The nanobody covered a mostly helical surface of its target, an ArnR1-like winged helix-turn-helix domain-containing protein from Methanosarcinaceae. That surface is a hydrophobic patch bordered by charged side chains. Every structure and binding effect described here came from computation rather than experiment.

Target sequence: MKRRSRTDIAVDILRVAMNGAKKTHIVYEVNLNFNIAQKYLEMLKEKELIRHENGIFITTDKGKVFQEMAKELKL

Starting nanobody, numbered sequentially rather than by an antibody scheme: QLQLVESGGGLVQAGGSMRLSCAASGSVTSYIDGWHRQAPGKQRELVAAILRKRTYYDDSVKGRFTISRDNTKNTVYLQMNSLKVEDTAVYYCARLVFGGPGLMDYWGQGTQVTVSS

Backbone model:
């Protein structure tokens, strides 16, 4: 049985936040619970893959590069 | 455990060229290498990234900078041509490792590049 990897979830969050997204939108679109989504968002922000401004999460240029390149690795 | 060591920085006249090297120790299979820079009083910014044959460049350096990797030496290079005073910054190599329990980033100590007019 195959589950989504942590990298797969990170990539999906970055894809959803490409043009900005509220946390609730990310939770819904990536199919997460609120606490799990918070942990991923904190990690992605620490790695500078996403930024947070006034309740909106926006994928950074580094995050866009990671998300695009991860497709080649079939993560 | 994974260590990144930059070299090749220094002083160069505007219009000149310089090559930065980033030697990595350790063995990982799923990663993206990148060069970042931080000018005085500014936020650190991604300059270039490489994964296999795919590359990314910031618009401010396109056509002037080239990122490359020598897998046999586990070393990433940044060739910088047509340097401008605006390129003056501390340059950091970084590796983002994935495929494990999470995303792990590793950073070098930085190397100063100073472009004089």
């Amino acid at each position: 049985m195959k589950r989504r990897s942590r990298t797969d979830i990170a990539v999906d969050i970055l894809r959803v936040a490409m043009n900005g997204a509220k946390k609730t939108h990310i939770v819904y679109e990536v199919n997460l619970n609120f606490n799990i989504a918070q942990k991923y968002l904190e990690m992605l922000k620490e790695k500078e893959l996403i930024r947070h401004e006034n309740g909106i999460f926006i994928t950074t240029d580094k995050g866009k590069v990671f998300q695009e390149m991860a497709k080649e690795l079939k993560l | 455990q994974l260590q990144l060591v930059e070299s090749g920085g220094g002083l160069v006249q505007a219009g000149g060229s310089m090559r930065l090297s980033c030697a990595a120790s350790g063995s990982v299979t799923s990663y993206i290498d990148g060069w970042h820079r931080q000018a005085p009083g500014k936020q650190r910014e991604l300059v270039a990234a490489i994964l296999r044959k795919r590359t990314y460049y910031d618009d401010s350096v396109k056509g002037r900078f080239t990122i490359s990797r020598d897998n046999t030496k586990n070393t990433v290079y940044l060739q910088m041509n047509s340097l401008k005073v605006e390129d003056t910054a501390v340059y950091y190599c970084a590796r983002l490792v994935f495929g494990g329990p999470g995303l792990m980033d590793y950073w070098g100590q930085g190397t100063q590049v100073t472009v004089s007019s």

At the start, binder I32, L51, L96 and F98 covered the patch formed by target L49, F66, M69 and L73. Around it, binder R44, R54 and D105 formed salt bridges with target E48, E72 and K47, respectively.

## Trial 1: S30N, P101D, L103I

Together, S30N in CDR1 and P101D and L103I in CDR3 improved predicted binding, giving a new running best. Binder N30 rested against target L75, where serine had lacked a steady partner. D101 traded proline's backbone hydrogen bond to target R6 for a salt bridge, while the backbone of binder G100 picked up a bond to R6. I103 kept leucine's contacts with target M43 and F66. The added packing and charge pairing probably helped, though no change was tested alone.

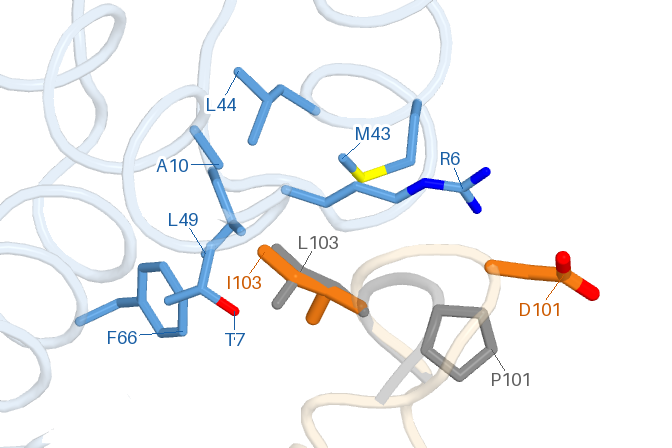
L103I and P101D near target R6, M43 and F66, with old side chains in gray, new ones in orange and target residues in blue. In every panel, a dashed line is a polar contact in that particular model; the description keeps to bonds found in a majority of the models.

## Trial 2: I32M, G100A, D105F

I32M, G100A and D105F were predicted to destabilize the complex severely. No reliable binding pose emerged, so only the old contacts offer clues. Binder I32 had sat against target F66 and M69, and G100 had bonded to target R6. Phenylalanine could not replace D105's salt bridge to target K47, which was one plausible cost.

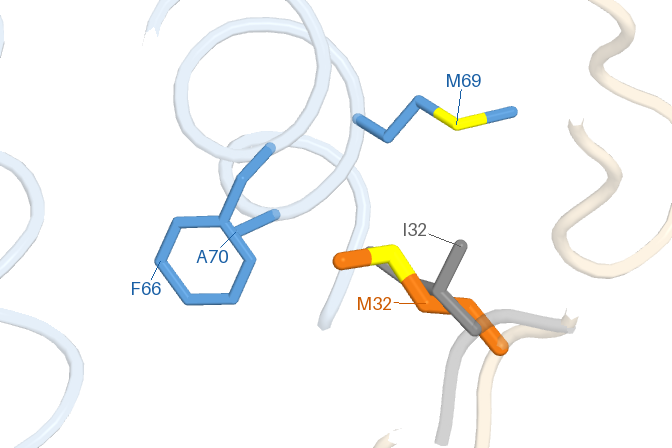
I32M overlaid on the earlier pose, beside target F66, M69 and A70.

## Trial 3: I32L, Y56L, F98R

Predicted binding fell sharply with I32L, Y56L and F98R, and the nanobody could not be placed with confidence. Binder F98 had lain against target T7, F66 and L73, a largely nonpolar setting that probably suits arginine poorly. The leucines also reshaped side chains that had met target V65, F66 and M69.

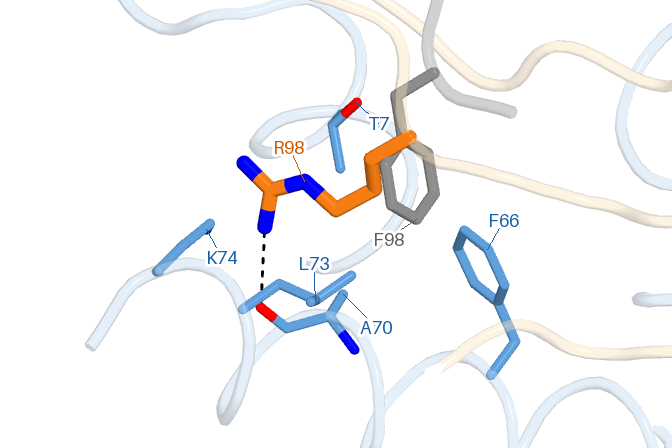
F98R with target T7, F66, A70 and L73.

## Trial 4: L51W, D105Y

Pairing L51W in CDR2 with D105Y was predicted to diminish binding greatly, leaving the pose uncertain. Tryptophan may have been too large for leucine's place against target M69 and L73, and tyrosine removed the charge that had paired with target K47.

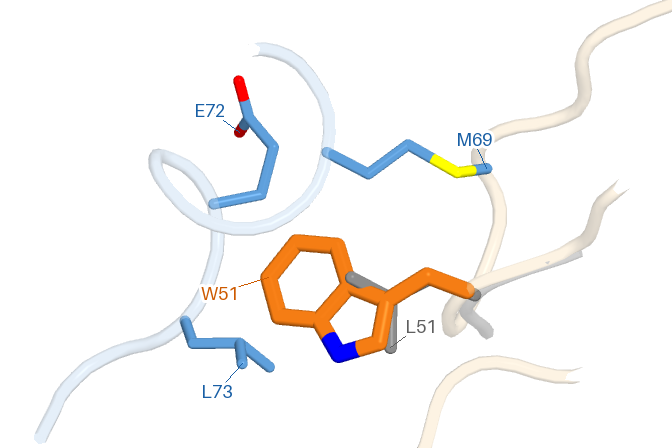
L51W superimposed on the earlier pose, near target M69, E72 and L73.

## Trial 5: A49Y, F98W, D105L

With A49Y, F98W and D105L, predicted binding was much reduced, and no dependable pose was found. Binder A49 had touched target M69, and F98 had met the hydrophobic patch, so enlarging both may have crowded the interface. L105 also could not form a salt bridge with target K47.

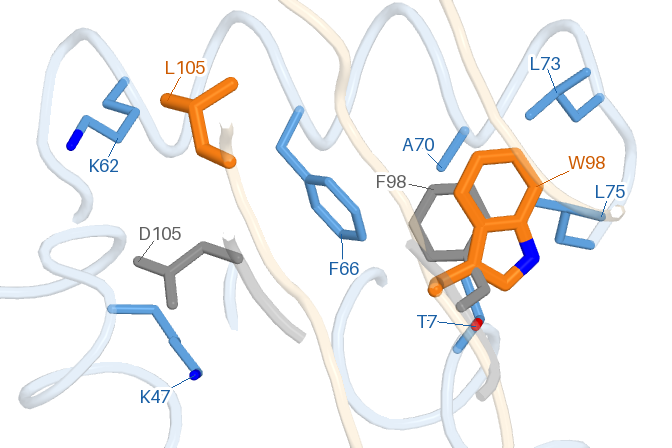
F98W and D105L among target T7, K47, F66 and L73.

## Trial 6: L96Y, G100Y

The CDR3 changes L96Y and G100Y were predicted to boost binding strongly, and both were carried into the running best. Binder Y96 kept leucine's contacts with target L49 and F66, lay against target K62, and hydrogen bonded to K62 and the backbone of K47. Tyrosine suits such a boundary, offering a ring to nonpolar neighbors and a hydroxyl to polar ones.

Binder Y100 added packing against target S5 while keeping a backbone bond to R6. Elsewhere, binder H36 and R52 gained hydrogen bonds to target K62 and the E72 backbone, respectively, although D101 lost its salt bridge. Either tyrosine, or both, could have driven the gain.

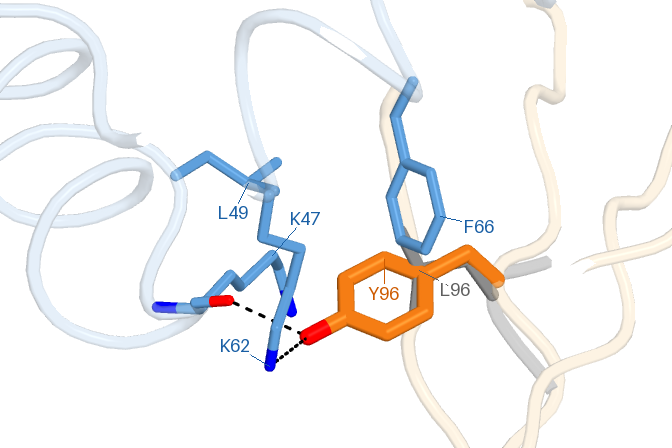
L96Y beside target K47, L49, K62 and F66.

## Trial 7: F98Y, G99Q

F98Y with G99Q markedly reduced predicted binding. Binder F98 had nestled among target T7, V11, A70 and L73, and tyrosine lost the V11 contact, perhaps because its hydroxyl fitted poorly there. Q99 preserved the backbone bond to target T7, though its bulk may also have mattered. Binder H36 lost its bond to target K62.

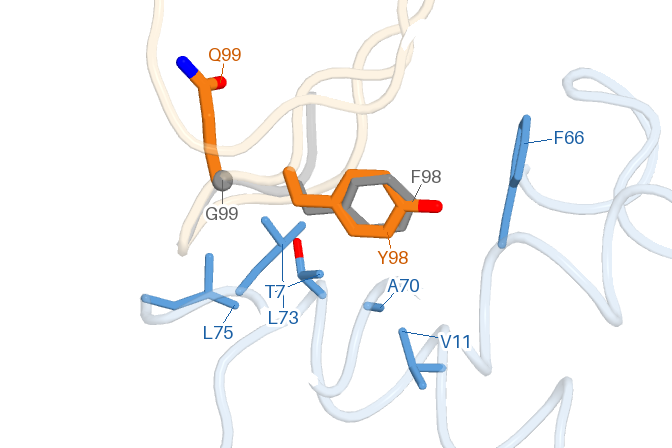
F98Y and G99Q with target T7, V11, A70 and L73.

## Trial 8: Y96F, G99S

Predicted binding was essentially unchanged by Y96F and G99S, so neither was kept. Binder F96 still touched target L49 and F66 but lacked tyrosine's hydrogen bonds, while S99 maintained the backbone bond to target T7. This suggests that the ring at 96 mattered more than its hydroxyl, unless serine offset a loss.

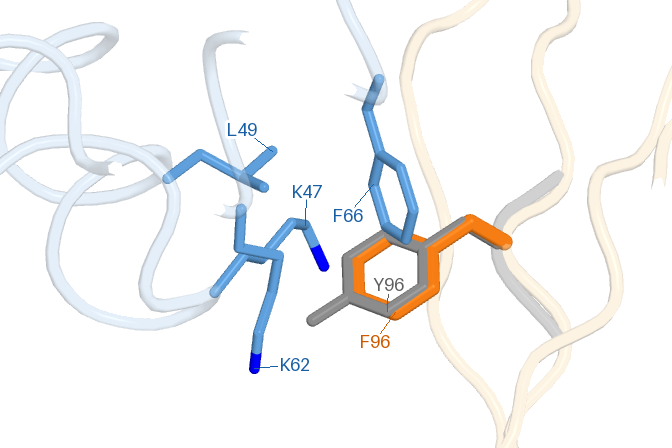
Y96F next to target K47, L49, K62 and F66.

## Trial 9: L51F, F98Y, G99A

Combining L51F, F98Y and G99A was predicted to destabilize the complex greatly, and its geometry was unresolved. Tyrosine again put a hydroxyl on the ring that had faced target V11 and A70. A rigid ring at 51, beside target M69 and L73, or lost glycine flexibility at 99 could also have contributed.

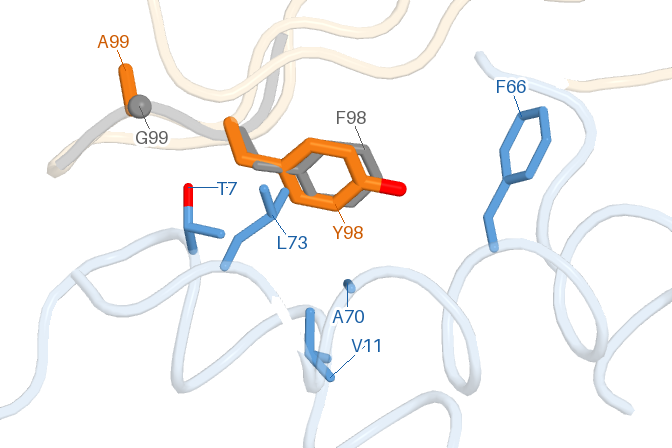
F98Y and G99A laid over the earlier pose, near target T7, V11 and A70.

## Trial 10: R52K, Y96Q, G99D

A large drop in predicted binding followed R52K, Y96Q and G99D, with no trustworthy pose to inspect. Glutamine removed the ring that had covered target L49 and F66. Aspartate may have placed an unpaired charge near target T7, and lysine may not have reproduced R52's bond to the target E72 backbone.

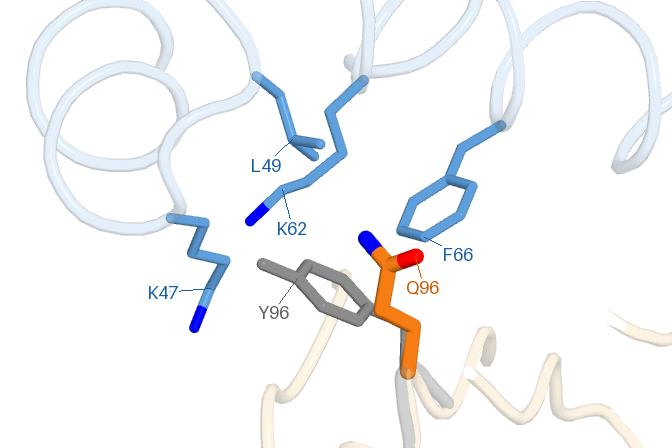
Y96Q placed on the earlier pose, with target K47, L49, K62 and F66.

## Trial 11: L51K, Y100L

L51K and Y100L were predicted to diminish binding substantially, and the nanobody's placement became uncertain. Lysine brought a charge to a position that had faced nonpolar target M69 and L73, a likely mismatch. Leucine at 100 gave up the ring that had leaned on target S5.

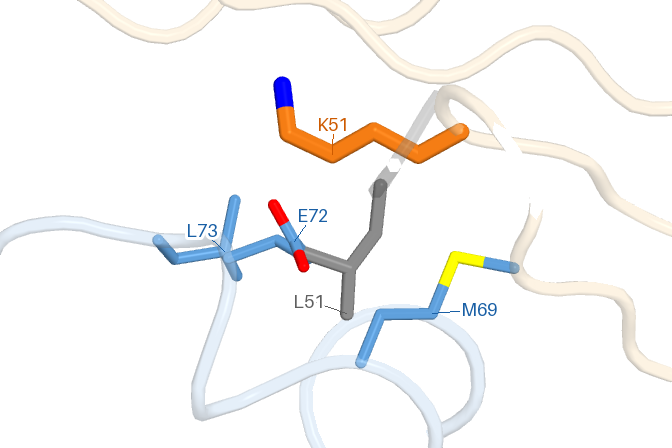
L51K beside target M69, E72 and L73.

## Trial 12: R52N, Y96L, D105E

After R52N, Y96L and D105E, predicted binding was greatly reduced. Binder N52 lost the bond to target E72, and L96 retained only target F66. The longer E105 paired with target K62 instead of K47, while binder H36 lost its bond to K62. Preserving a charge thus did not preserve its partner in this combination.

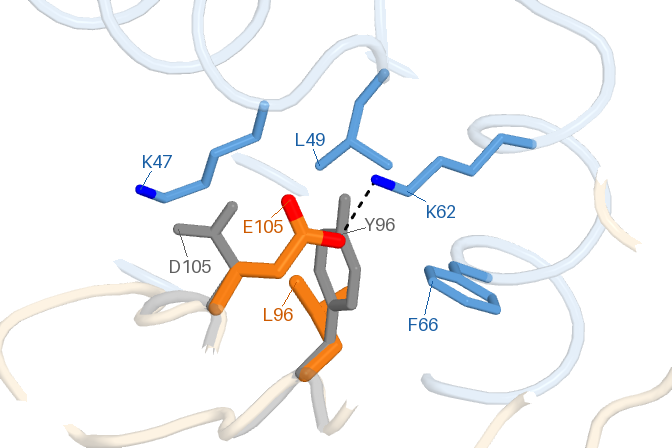
Y96L and D105E near target K47, L49, K62 and F66.

## Trial 13: Y96L, F98L

Y96L plus F98L was predicted to destabilize the complex considerably. Binder L98 still reached target T7, A70 and L73, but exchanged V11 for F66. L96 again lost target K47, L49 and K62. The leucines apparently could not span as much surface as the aromatic rings.

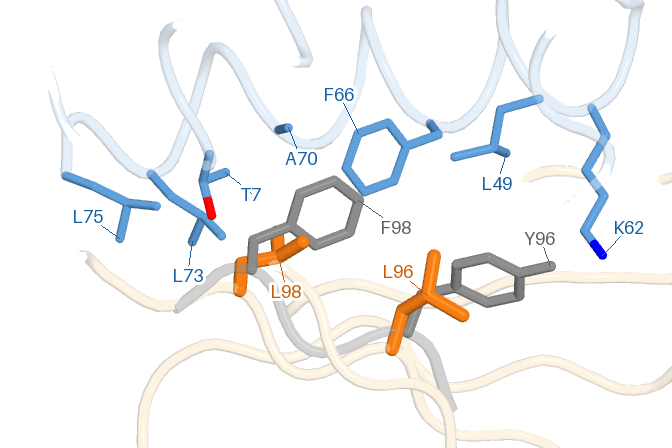
F98L and Y96L among target T7, L49, K62, F66 and L73.

## Trial 14: L51R, R52Y, Y56R

The CDR2 changes L51R, R52Y and Y56R reduced predicted binding steeply and yielded no convincing pose. Binder L51 and Y56 had covered target M69, L73 and V65, where arginines would probably be costly to bury. Y52 also replaced the side chain that had bonded to the target E72 backbone.

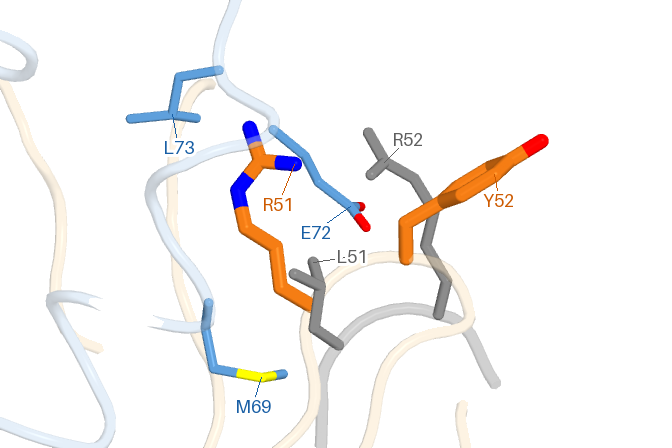
L51R and R52Y with target M69, E72 and L73.

## Trial 15: Y100A, G102S, M104S

Y100A, G102S and M104S were predicted to diminish binding heavily. Binder A100 only grazed target R6, and S102 lost glycine's backbone bond to target T7. Position 104 brushed target K47 both before and after. CDR3 seems to have loosened its hold on the target's N-terminal region, and binder R44 also lost its salt bridge to target E48.

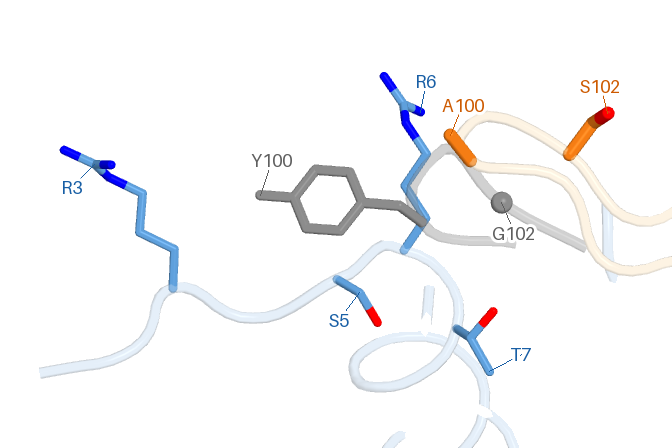
Y100A and G102S alongside target R3, S5, R6 and T7.

## Trial 16: R54T, Y100D, I103A

Predicted binding was far lower with R54T, Y100D and I103A, and the pose shifted. Binder T54 still touched target M69 but lost arginine's salt bridges to E68 and E72. D100 left target S5 and R6 for a faint contact with L75, and A103 no longer reached target A10. Lost charge pairing and lost packing probably both contributed.

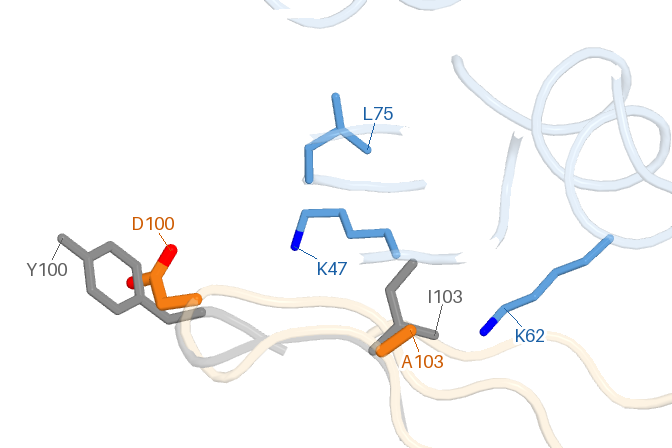
I103A and Y100D near target K47, K62 and L75, with the old binder overlaid on the new pose.

## The overall best

The best design came from trial 6 and carried S30N, L96Y, G100Y, P101D and L103I. Its predicted binding was far better than the starting design's, and its interface was modelled with confidence.

Final sequence: QLQLVESGGGLVQAGGSMRLSCAASGSVTNYIDGWHRQAPGKQRELVAAILRKRTYYDDSVKGRFTISRDNTKNTVYLQMNSLKVEDTAVYYCARYVFGYDGIMDYWGQGTQVTVSS

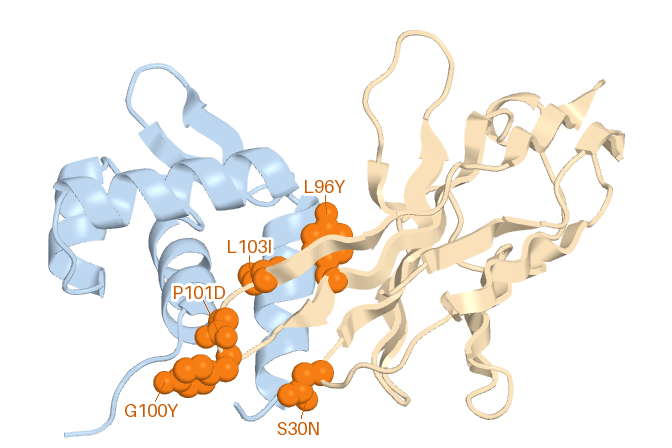
The whole final complex, with the target in pale blue, the binder in pale orange and side chains that differ from the start as orange spheres.

The predictions favor an aromatic CDR3, although grouped changes make each position's role an inference. Binder position 96 suits tyrosine, or perhaps phenylalanine, against target L49 and F66. Position 98 suits phenylalanine near target V11, A70 and L73, and position 100 suits tyrosine against target S5. Small residues at 99 and glycine at 102 fit the backbone bonding to target T7.

The favored design also keeps medium-sized hydrophobic residues at binder 32, 51 and 103, with R44, R54 and D105 facing opposite charges at the rim. The predictions argue against combinations that put charge or extra bulk at 51 or 98, remove the rings at 96, 98 or 100, or give up those rim salt bridges.